What makes a nanobody better against an Acidimicrobiaceae methyltransferase

The target is a methyltransferase from an Acidimicrobiaceae bacterium, possibly just one domain of it. The binder is a nanobody, and both chains are numbered sequentially from their first residue, not by an antibody scheme.

Target sequence: MLQTPNSGWIDDQFLDPPEQYWRIGPYLVEDETIEEVEKDVFIPFIHRPLSRYVNTLAANGLLVQRMEEPAPPAGFLARAEEYAAASTIPRLLYLRTVKV

Starting nanobody: QVQLVESGGGLVQAGGSLRLSCAASRRLSGNYVVAWFRQAPGKEREFVAKIQMGGGYTTYGDSVKGRFTISRDNAEYLVYLQMDSLKPEDTAVYYCAARFNNGPGYRASDFNYWGQGTQVTVSS

The site on the target combined an N-terminal loop (Q3 to S7), strands carrying W9, I10, D11, R23 and E35 to E38, and a helix with F76, R79, E82 and Y83. It was rich in acids, with aromatic and nonpolar patches between them and a few basic residues nearby. In the starting model, binder N31 and Y32 (CDR1) met the target's loop and E35. From CDR2, K50 formed a salt bridge with target D11 and Y57 lay on I10 and D12. CDR3 supplied most of the rest, including F100 against Q3, E35 and F45, and N101 against W9.

Nothing here was measured in a lab: the structures were computed, and each mutant was called better or worse from how a prediction model judged its interface. Every mutant was compared with the template, meaning the best design so far.

1. The first mutant carried Y to L at position 57, in CDR2. In the template, Y57 packed against target I10 and D12. The replacement was predicted to be neutral, so the template stayed as it was. L57 kept both contacts and added F14, while the backbone of binder G30 gained an H-bond to R23. Probably this patch accepts a nonpolar side chain about as readily as a tyrosine.

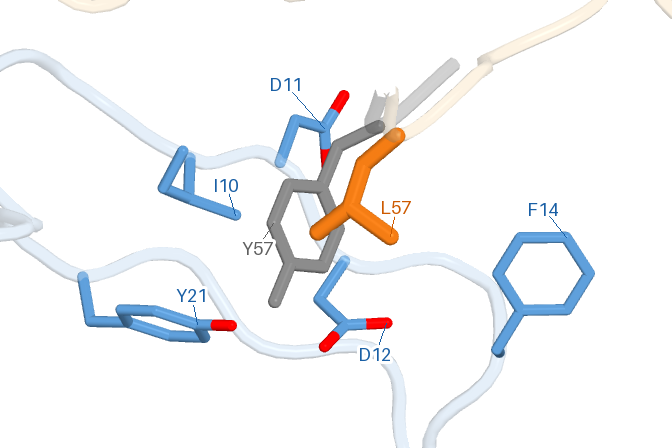
Y to L at position 57 near target I10, D12 and F14, with the old side chain in gray, the new one in orange and the target's residues in blue. In every panel, a dashed line is a polar contact in that particular model; some don't hold up in repeat predictions, and the text doesn't count them.

2. Next came N to S at position 112, late in CDR3, where N112 made a side-chain H-bond to the backbone of target E36. This was predicted to be tolerated, with no real change, and the template was kept. S112 bonded to the backbone of V37 instead and touched E38, and binder F100 picked up V37. One small polar group had likely stood in for another.

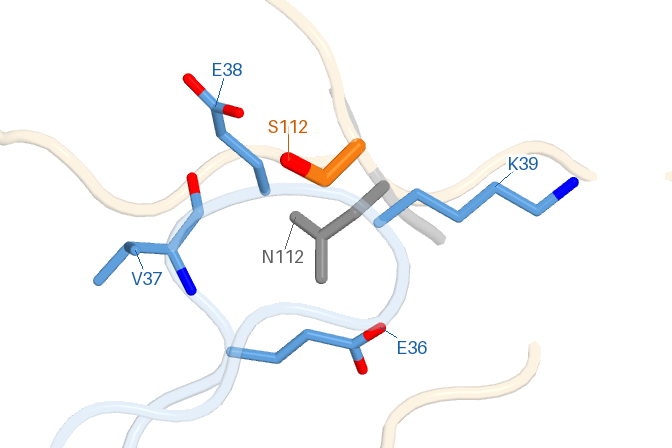
N to S at position 112 beside target E36, V37 and E38.

3. At position 113, also in CDR3, Y was exchanged for W. Y113 had H-bonded to target E36 and packed against it. The predicted effect was positive, and this mutant became the template. W113 gave up the H-bond but spread over E36, E38 and K39. Elsewhere, binder Y32 and Q52 gained H-bonds to the backbones of E36 and W9, while N112 lost its own. The larger ring system may have helped by covering more of the strand.

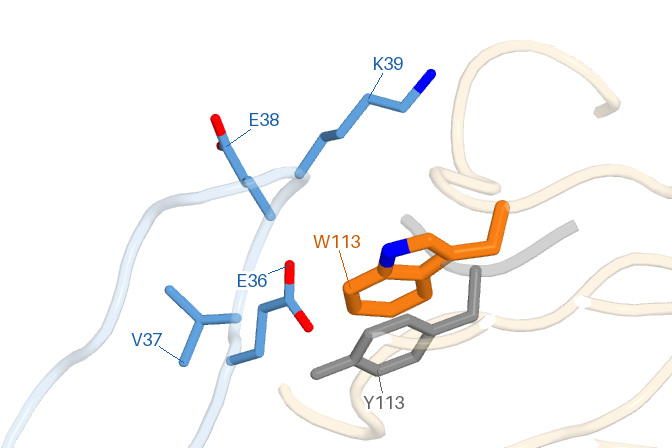
Y to W at position 113 against target E36, E38 and K39.

4. The replacement at position 103, in the middle of CDR3, was G to R. G103 sat near target W9, F76, Y83 and R91 but made little contact with them. The mutant was predicted to be advantageous and was carried forward. R103 packed against F76 and Y83, although it also came close to R79, which has the same charge. The likely gain was a long side chain where glycine has none. Nearby, binder P104 reached Q20, and the backbone of G105 H-bonded to D11.

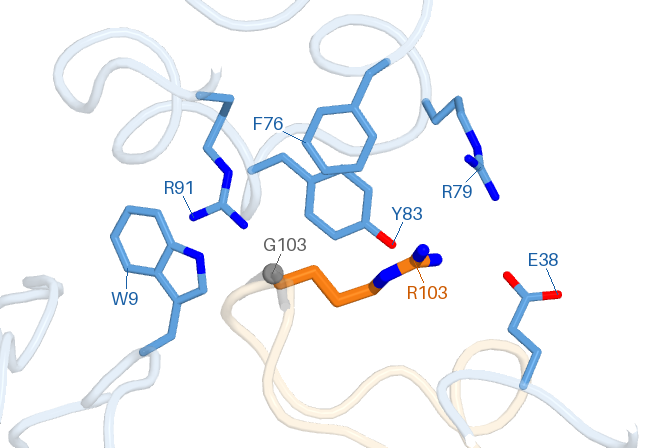
G to R at position 103 among target F76, R79 and Y83.

5. Two neighbors in CDR3 then changed together: R to L at position 103 and P to K at position 104. R103 lay on target F76 and Y83, and P104 on W9, Q20 and Y83. The pair was predicted to be strongly damaging, and the template was retained. The model could not place this mutant with any confidence, so there are no new contacts to read. Losing the arginine's charge and burying a lysine among aromatics are both plausible causes, but nothing here separates them.

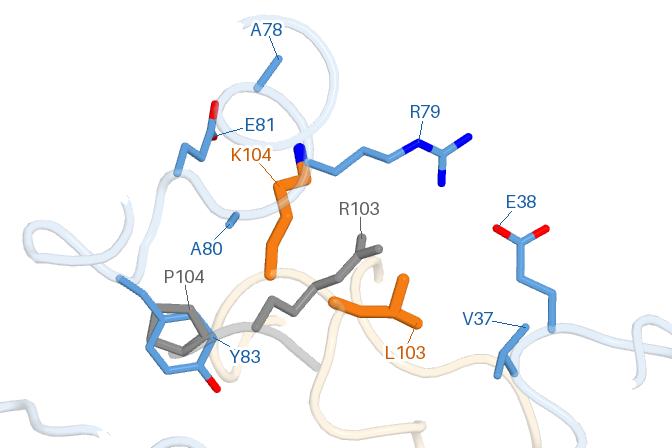
R to L at position 103, drawn with target E38, R79 and Y83.

6. In CDR1, N was replaced by D at position 31. N31 had H-bonded through its side chain to the backbones of target T4 and S7. The predicted effect was negative, and the template did not change. D31 held only the backbone of N6 and sat close to E35, another acid, so repulsion is a reasonable suspicion. Binder F100 also lost its contact with Q3.

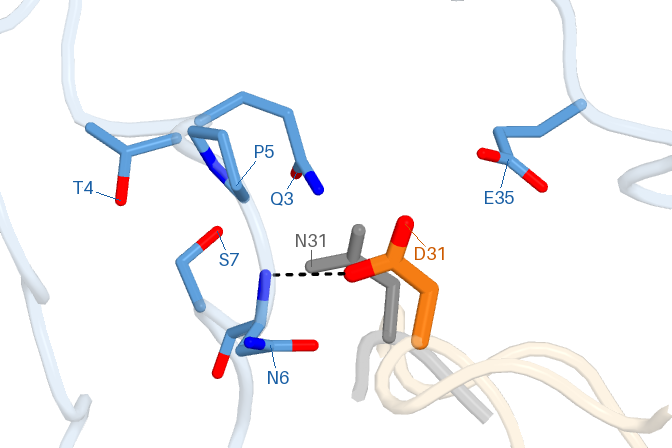
N to D at position 31 near target T4, N6, S7 and E35.

7. This mutant combined Y to W at position 32 with N to E at position 112. Y32 had H-bonded to target E35 and to the backbone of E36, while N112 packed against E38. Together they were predicted to be beneficial, and the double mutant became the template. W32 kept the bond to E35 only. E112 still packed against E38 despite the matching charge, and binder Q52 gained the backbone of S7. Several contacts of R103 and R107 disappeared, so the contact list does not really explain the gain, nor does it say which replacement earned it.

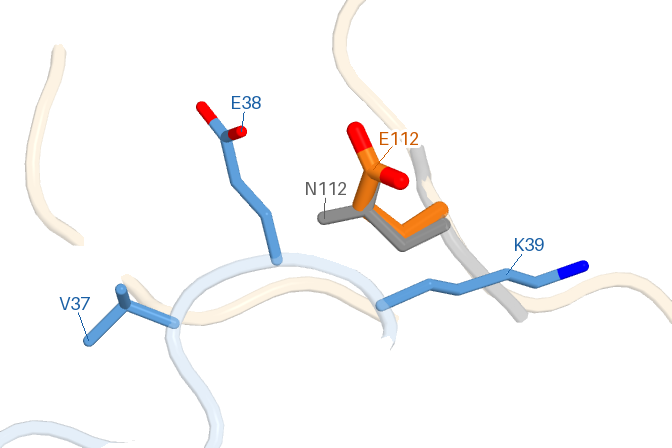
N to E at position 112 beside target V37, E38 and K39.

8. Two aromatic positions were altered here, Y to W at 57 and W to Y at 113. Y57 had touched target I10 and R23, with an H-bond to R23, and W113 covered E36, E38 and K39. The predicted effect of the pair was positive, making it the new template. W57 packed against I10, D12 and F14 and H-bonded to the backbone of D11, while Y113 regained its H-bond to E36. Binder E112 now bonded to the backbone of K39. The broader ring at 57 may suit the nonpolar patch, but the two replacements cannot be credited separately.

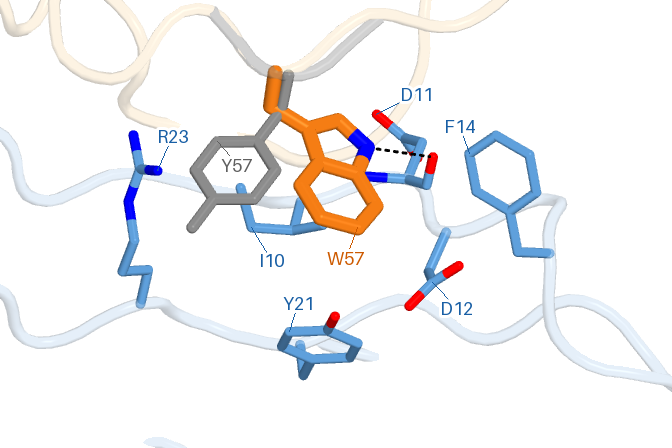
Y to W at position 57 over target I10, D11, D12 and F14.

9. Two glycines were replaced, G to K at position 54 in CDR2 and G to L at position 105 in CDR3. Each had used its backbone to H-bond to the target, G54 to R23 and G105 to D11. The mutant was predicted to be highly deleterious, and the template stood. No trustworthy pose came out of the model. Lysine near R23 brings like charges together, and both new side chains add bulk, but the separate contributions are unknown.

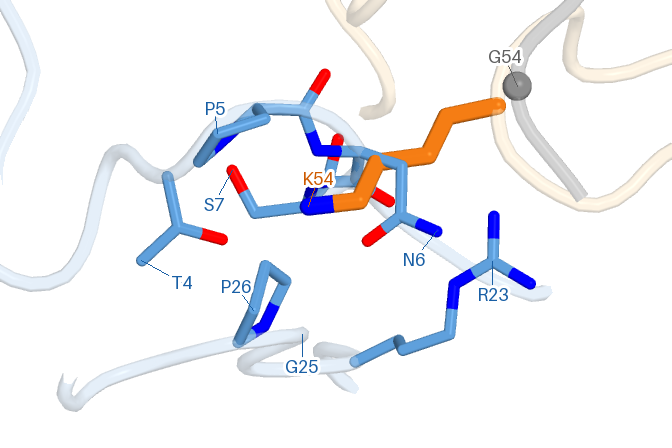
G to K at position 54, laid onto the earlier design's pose, near target N6 and R23.

10. T gave way to Q at position 59, in CDR2. T59 had H-bonded to the backbone of target D11 and packed against Q13. This was predicted to be damaging, though not severely, and the template was kept. Q59 still touched D11 and Q13 but lost the H-bond. Binder W57 also lost its H-bond to D11 and its contact with F14, which suggests that the longer side chain disturbed its surroundings.

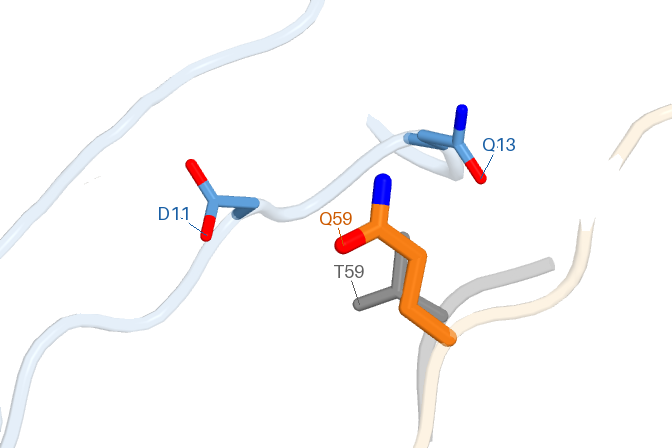
T to Q at position 59 beside target D11 and Q13.

11. Another pair followed, W to Y at position 57 and F to R at position 100. W57 covered target I10, D12 and F14, and F100 lay against Q3, E35, V37 and F45. It was predicted to be severely damaging, so the template held. The complex could not be modelled confidently. Putting a charged arginine where a phenylalanine had packed against V37 and F45 is a likely problem, though the change at 57 came with it.

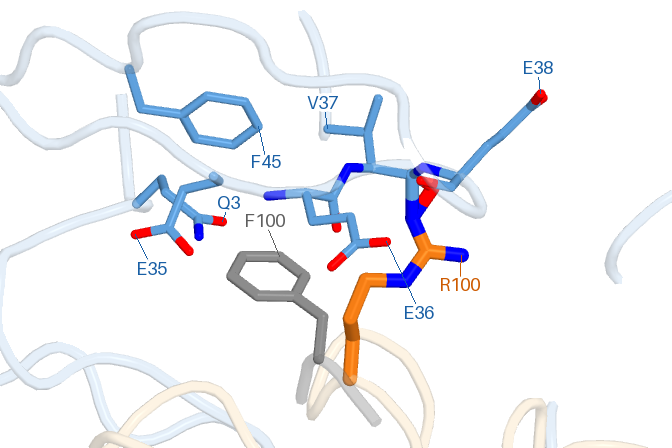
F to R at position 100 among target Q3, E35, V37 and F45.

12. Position 103 changed from R to I. By now R103 formed a salt bridge with target E38 and packed against Y83, still close to R79. The replacement was predicted to be deleterious, and the template remained. I103 packed against F76 and Y83, so nonpolar contact was preserved. What it could not offer was a positive charge for E38, the probable reason for the loss.

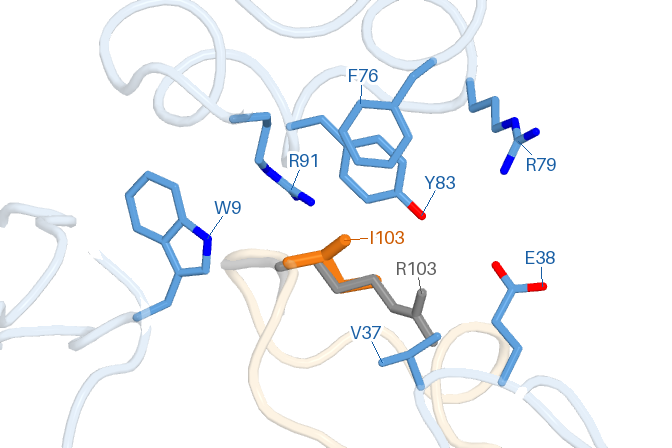
R to I at position 103 near target E38, F76, R79 and Y83.

13. In CDR3, R became F at position 107 and Y became E at position 113. R107 packed against target A80 and E82, and Y113 packed against E36 and H-bonded to it. The predicted effect was strongly negative, leaving the template in place. F107 kept the same two neighbors, whereas E113 set an acid close to E36. That repulsion probably mattered, even with binder R26 newly salt-bridged to E36, but the pair was never split.

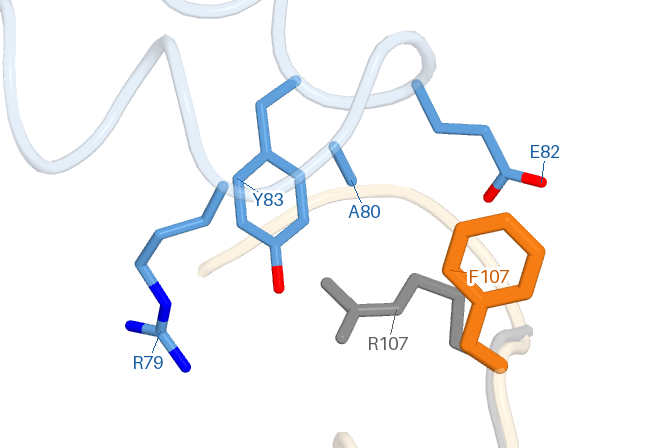
R to F at position 107 against target A80 and E82.

14. N was replaced by E at position 31. N31 had H-bonded to the backbones of target T4, P5 and S7 and to the side chain of S7. The mutant was predicted to be heavily damaging and was set aside. E31 reached Q3 instead and came close to E35, so an acid in an acidic spot is again the likely fault. Binder Q52 lost its H-bond to R23 as well.

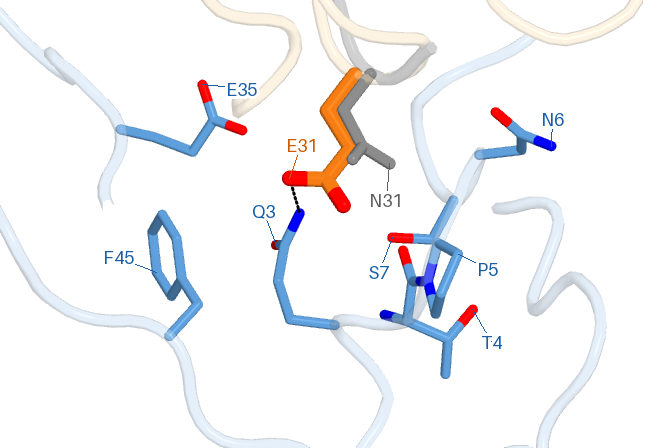
N to E at position 31 near target Q3, T4, S7 and E35.

15. W was returned to Y at position 32, alone this time. W32 had H-bonded to target E35. The change was predicted to be deleterious, and the template kept its tryptophan. Y32 bonded to the backbone of E36 instead, and binder Q52 lost its H-bond to R23. Those shifts may contribute, but the contacts show no clear reason for tryptophan's advantage.

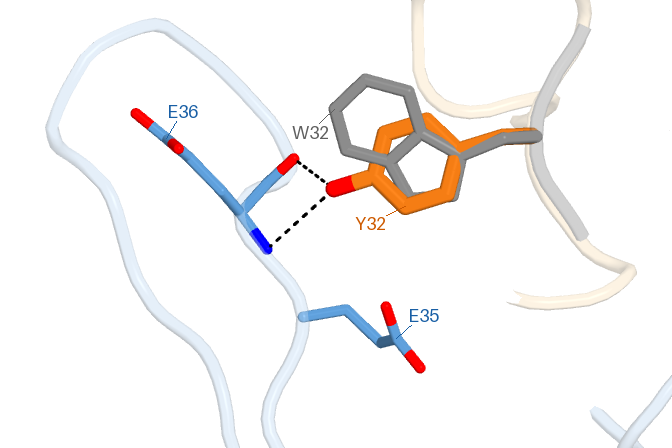
W to Y at position 32 beside target E35 and E36.

16. Methionine entered at two sites, replacing S29 in CDR1 and Y106 in CDR3. S29 had H-bonded to target E35, while Y106 only skirted D11. This mutant was predicted to be very damaging, and the template was unchanged. M106 did pack against D11, but M29 made no lasting contact. A nonpolar side chain cannot replace serine's H-bond to an acid, which may be part of the story. Binder Q52 lost H-bonds too.

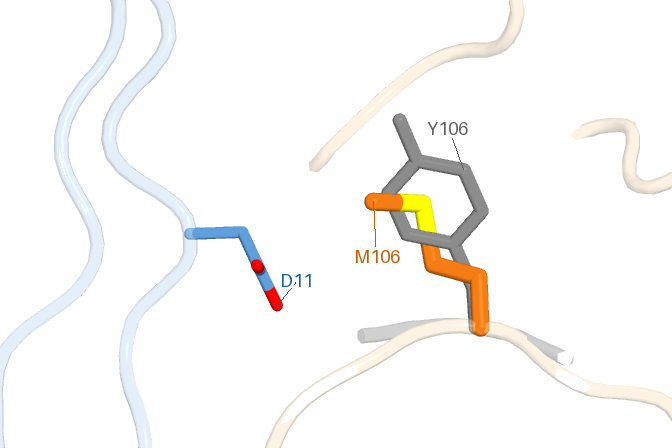
Y to M at position 106 next to target D11.

17. Here G became E at position 54 and F became L at position 100. G54 had used its backbone to H-bond to target R23, and F100 packed against Q3, E35, V37 and F45. The predicted effect was negative by a wide margin, and the template survived. E54 touched N6 instead, and L100 kept E35, added E36 and lost the others. Binder S29 and N31 also dropped H-bonds. The smaller, non-aromatic side chain probably filled the site less well, though E54 may share the blame.

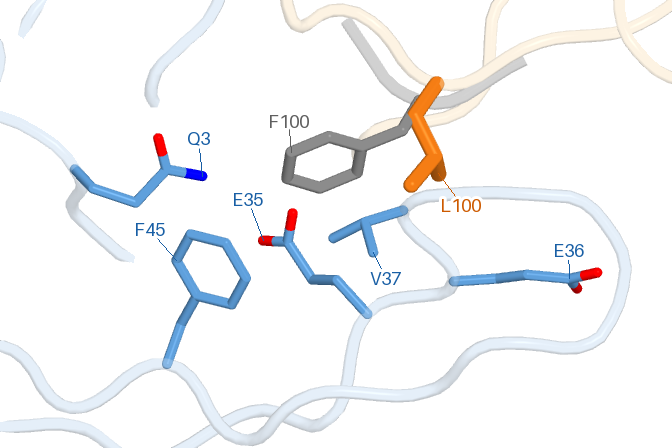
F to L at position 100 near target Q3, E35, V37 and F45.

18. The replacement was N to S at position 101, in CDR3. N101 had packed against target G8 and W9, with a side-chain H-bond to the W9 backbone. It was predicted to be profoundly damaging, and the template stayed. No reliable pose was returned. Serine is polar too but shorter, so it may not have maintained both the packing and the H-bond.

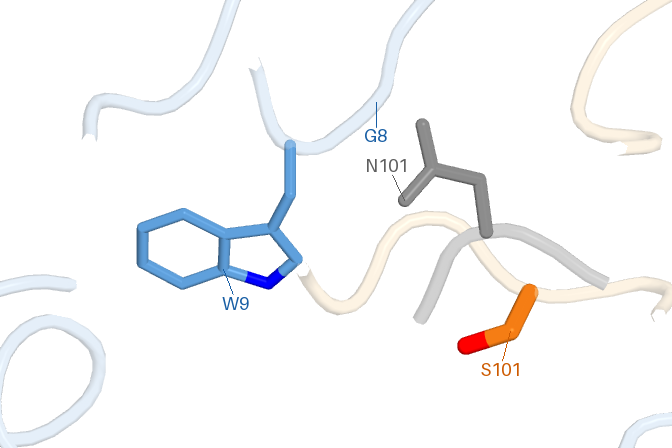
N to S at position 101, laid onto the earlier design's pose, beside target G8 and W9.

The best design overall was therefore the double mutant from paragraph 8. It differed from the start by W32, W57, R103 and E112, and was predicted to be far better, with moderate confidence in its interface.

Final nanobody: QVQLVESGGGLVQAGGSLRLSCAASRRLSGNWVVAWFRQAPGKEREFVAKIQMGGGWTTYGDSVKGRFTISRDNAEYLVYLQMDSLKPEDTAVYYCAARFNNRPGYRASDFEYWGQGTQVTVSS

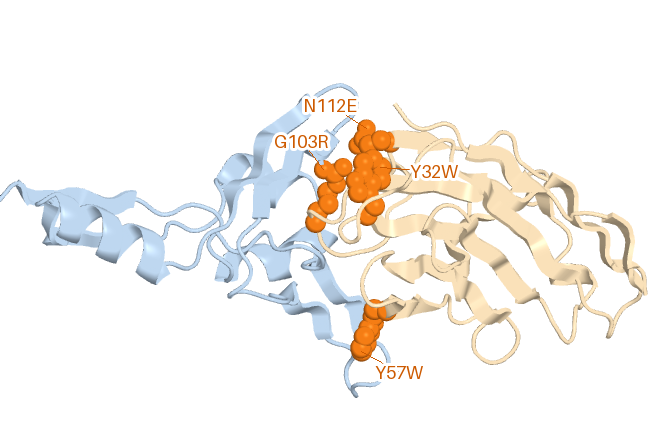
The whole final complex, with the target in pale blue, the binder in pale orange and the side chains that differ from the start as orange spheres.

So what does this target want from a binder? The predictions favor a large aromatic at position 32, where W beat Y in a direct comparison. They favor R at 103, long enough to lie along Y83 and charged to pair with E38; G and I both did worse there on their own. N at 101 looks hard to replace beside W9, and T at 59 was preferred to Q. Position 31 calls for a neutral, polar N facing the loop from T4 to S7, since both acids lost ground near E35.

Other lessons are less certain because edits came together. F at 100 appears to suit the pocket around V37 and F45, as R and L each failed there with a partner. G at 54 is best left alone, with the same caveat. W at 57 arrived in a winning pair, while Y and L were interchangeable there earlier. Position 113 took Y or W, but E failed in a pair. Position 112 was forgiving: S was neutral, and E came in with a gain.

In general, the predictions favor aromatics over the nonpolar patches, a positive charge toward E38 and small polar groups along the loop. They advise against new acids near E35 and E36, and against side chains on glycines whose backbone already holds the target.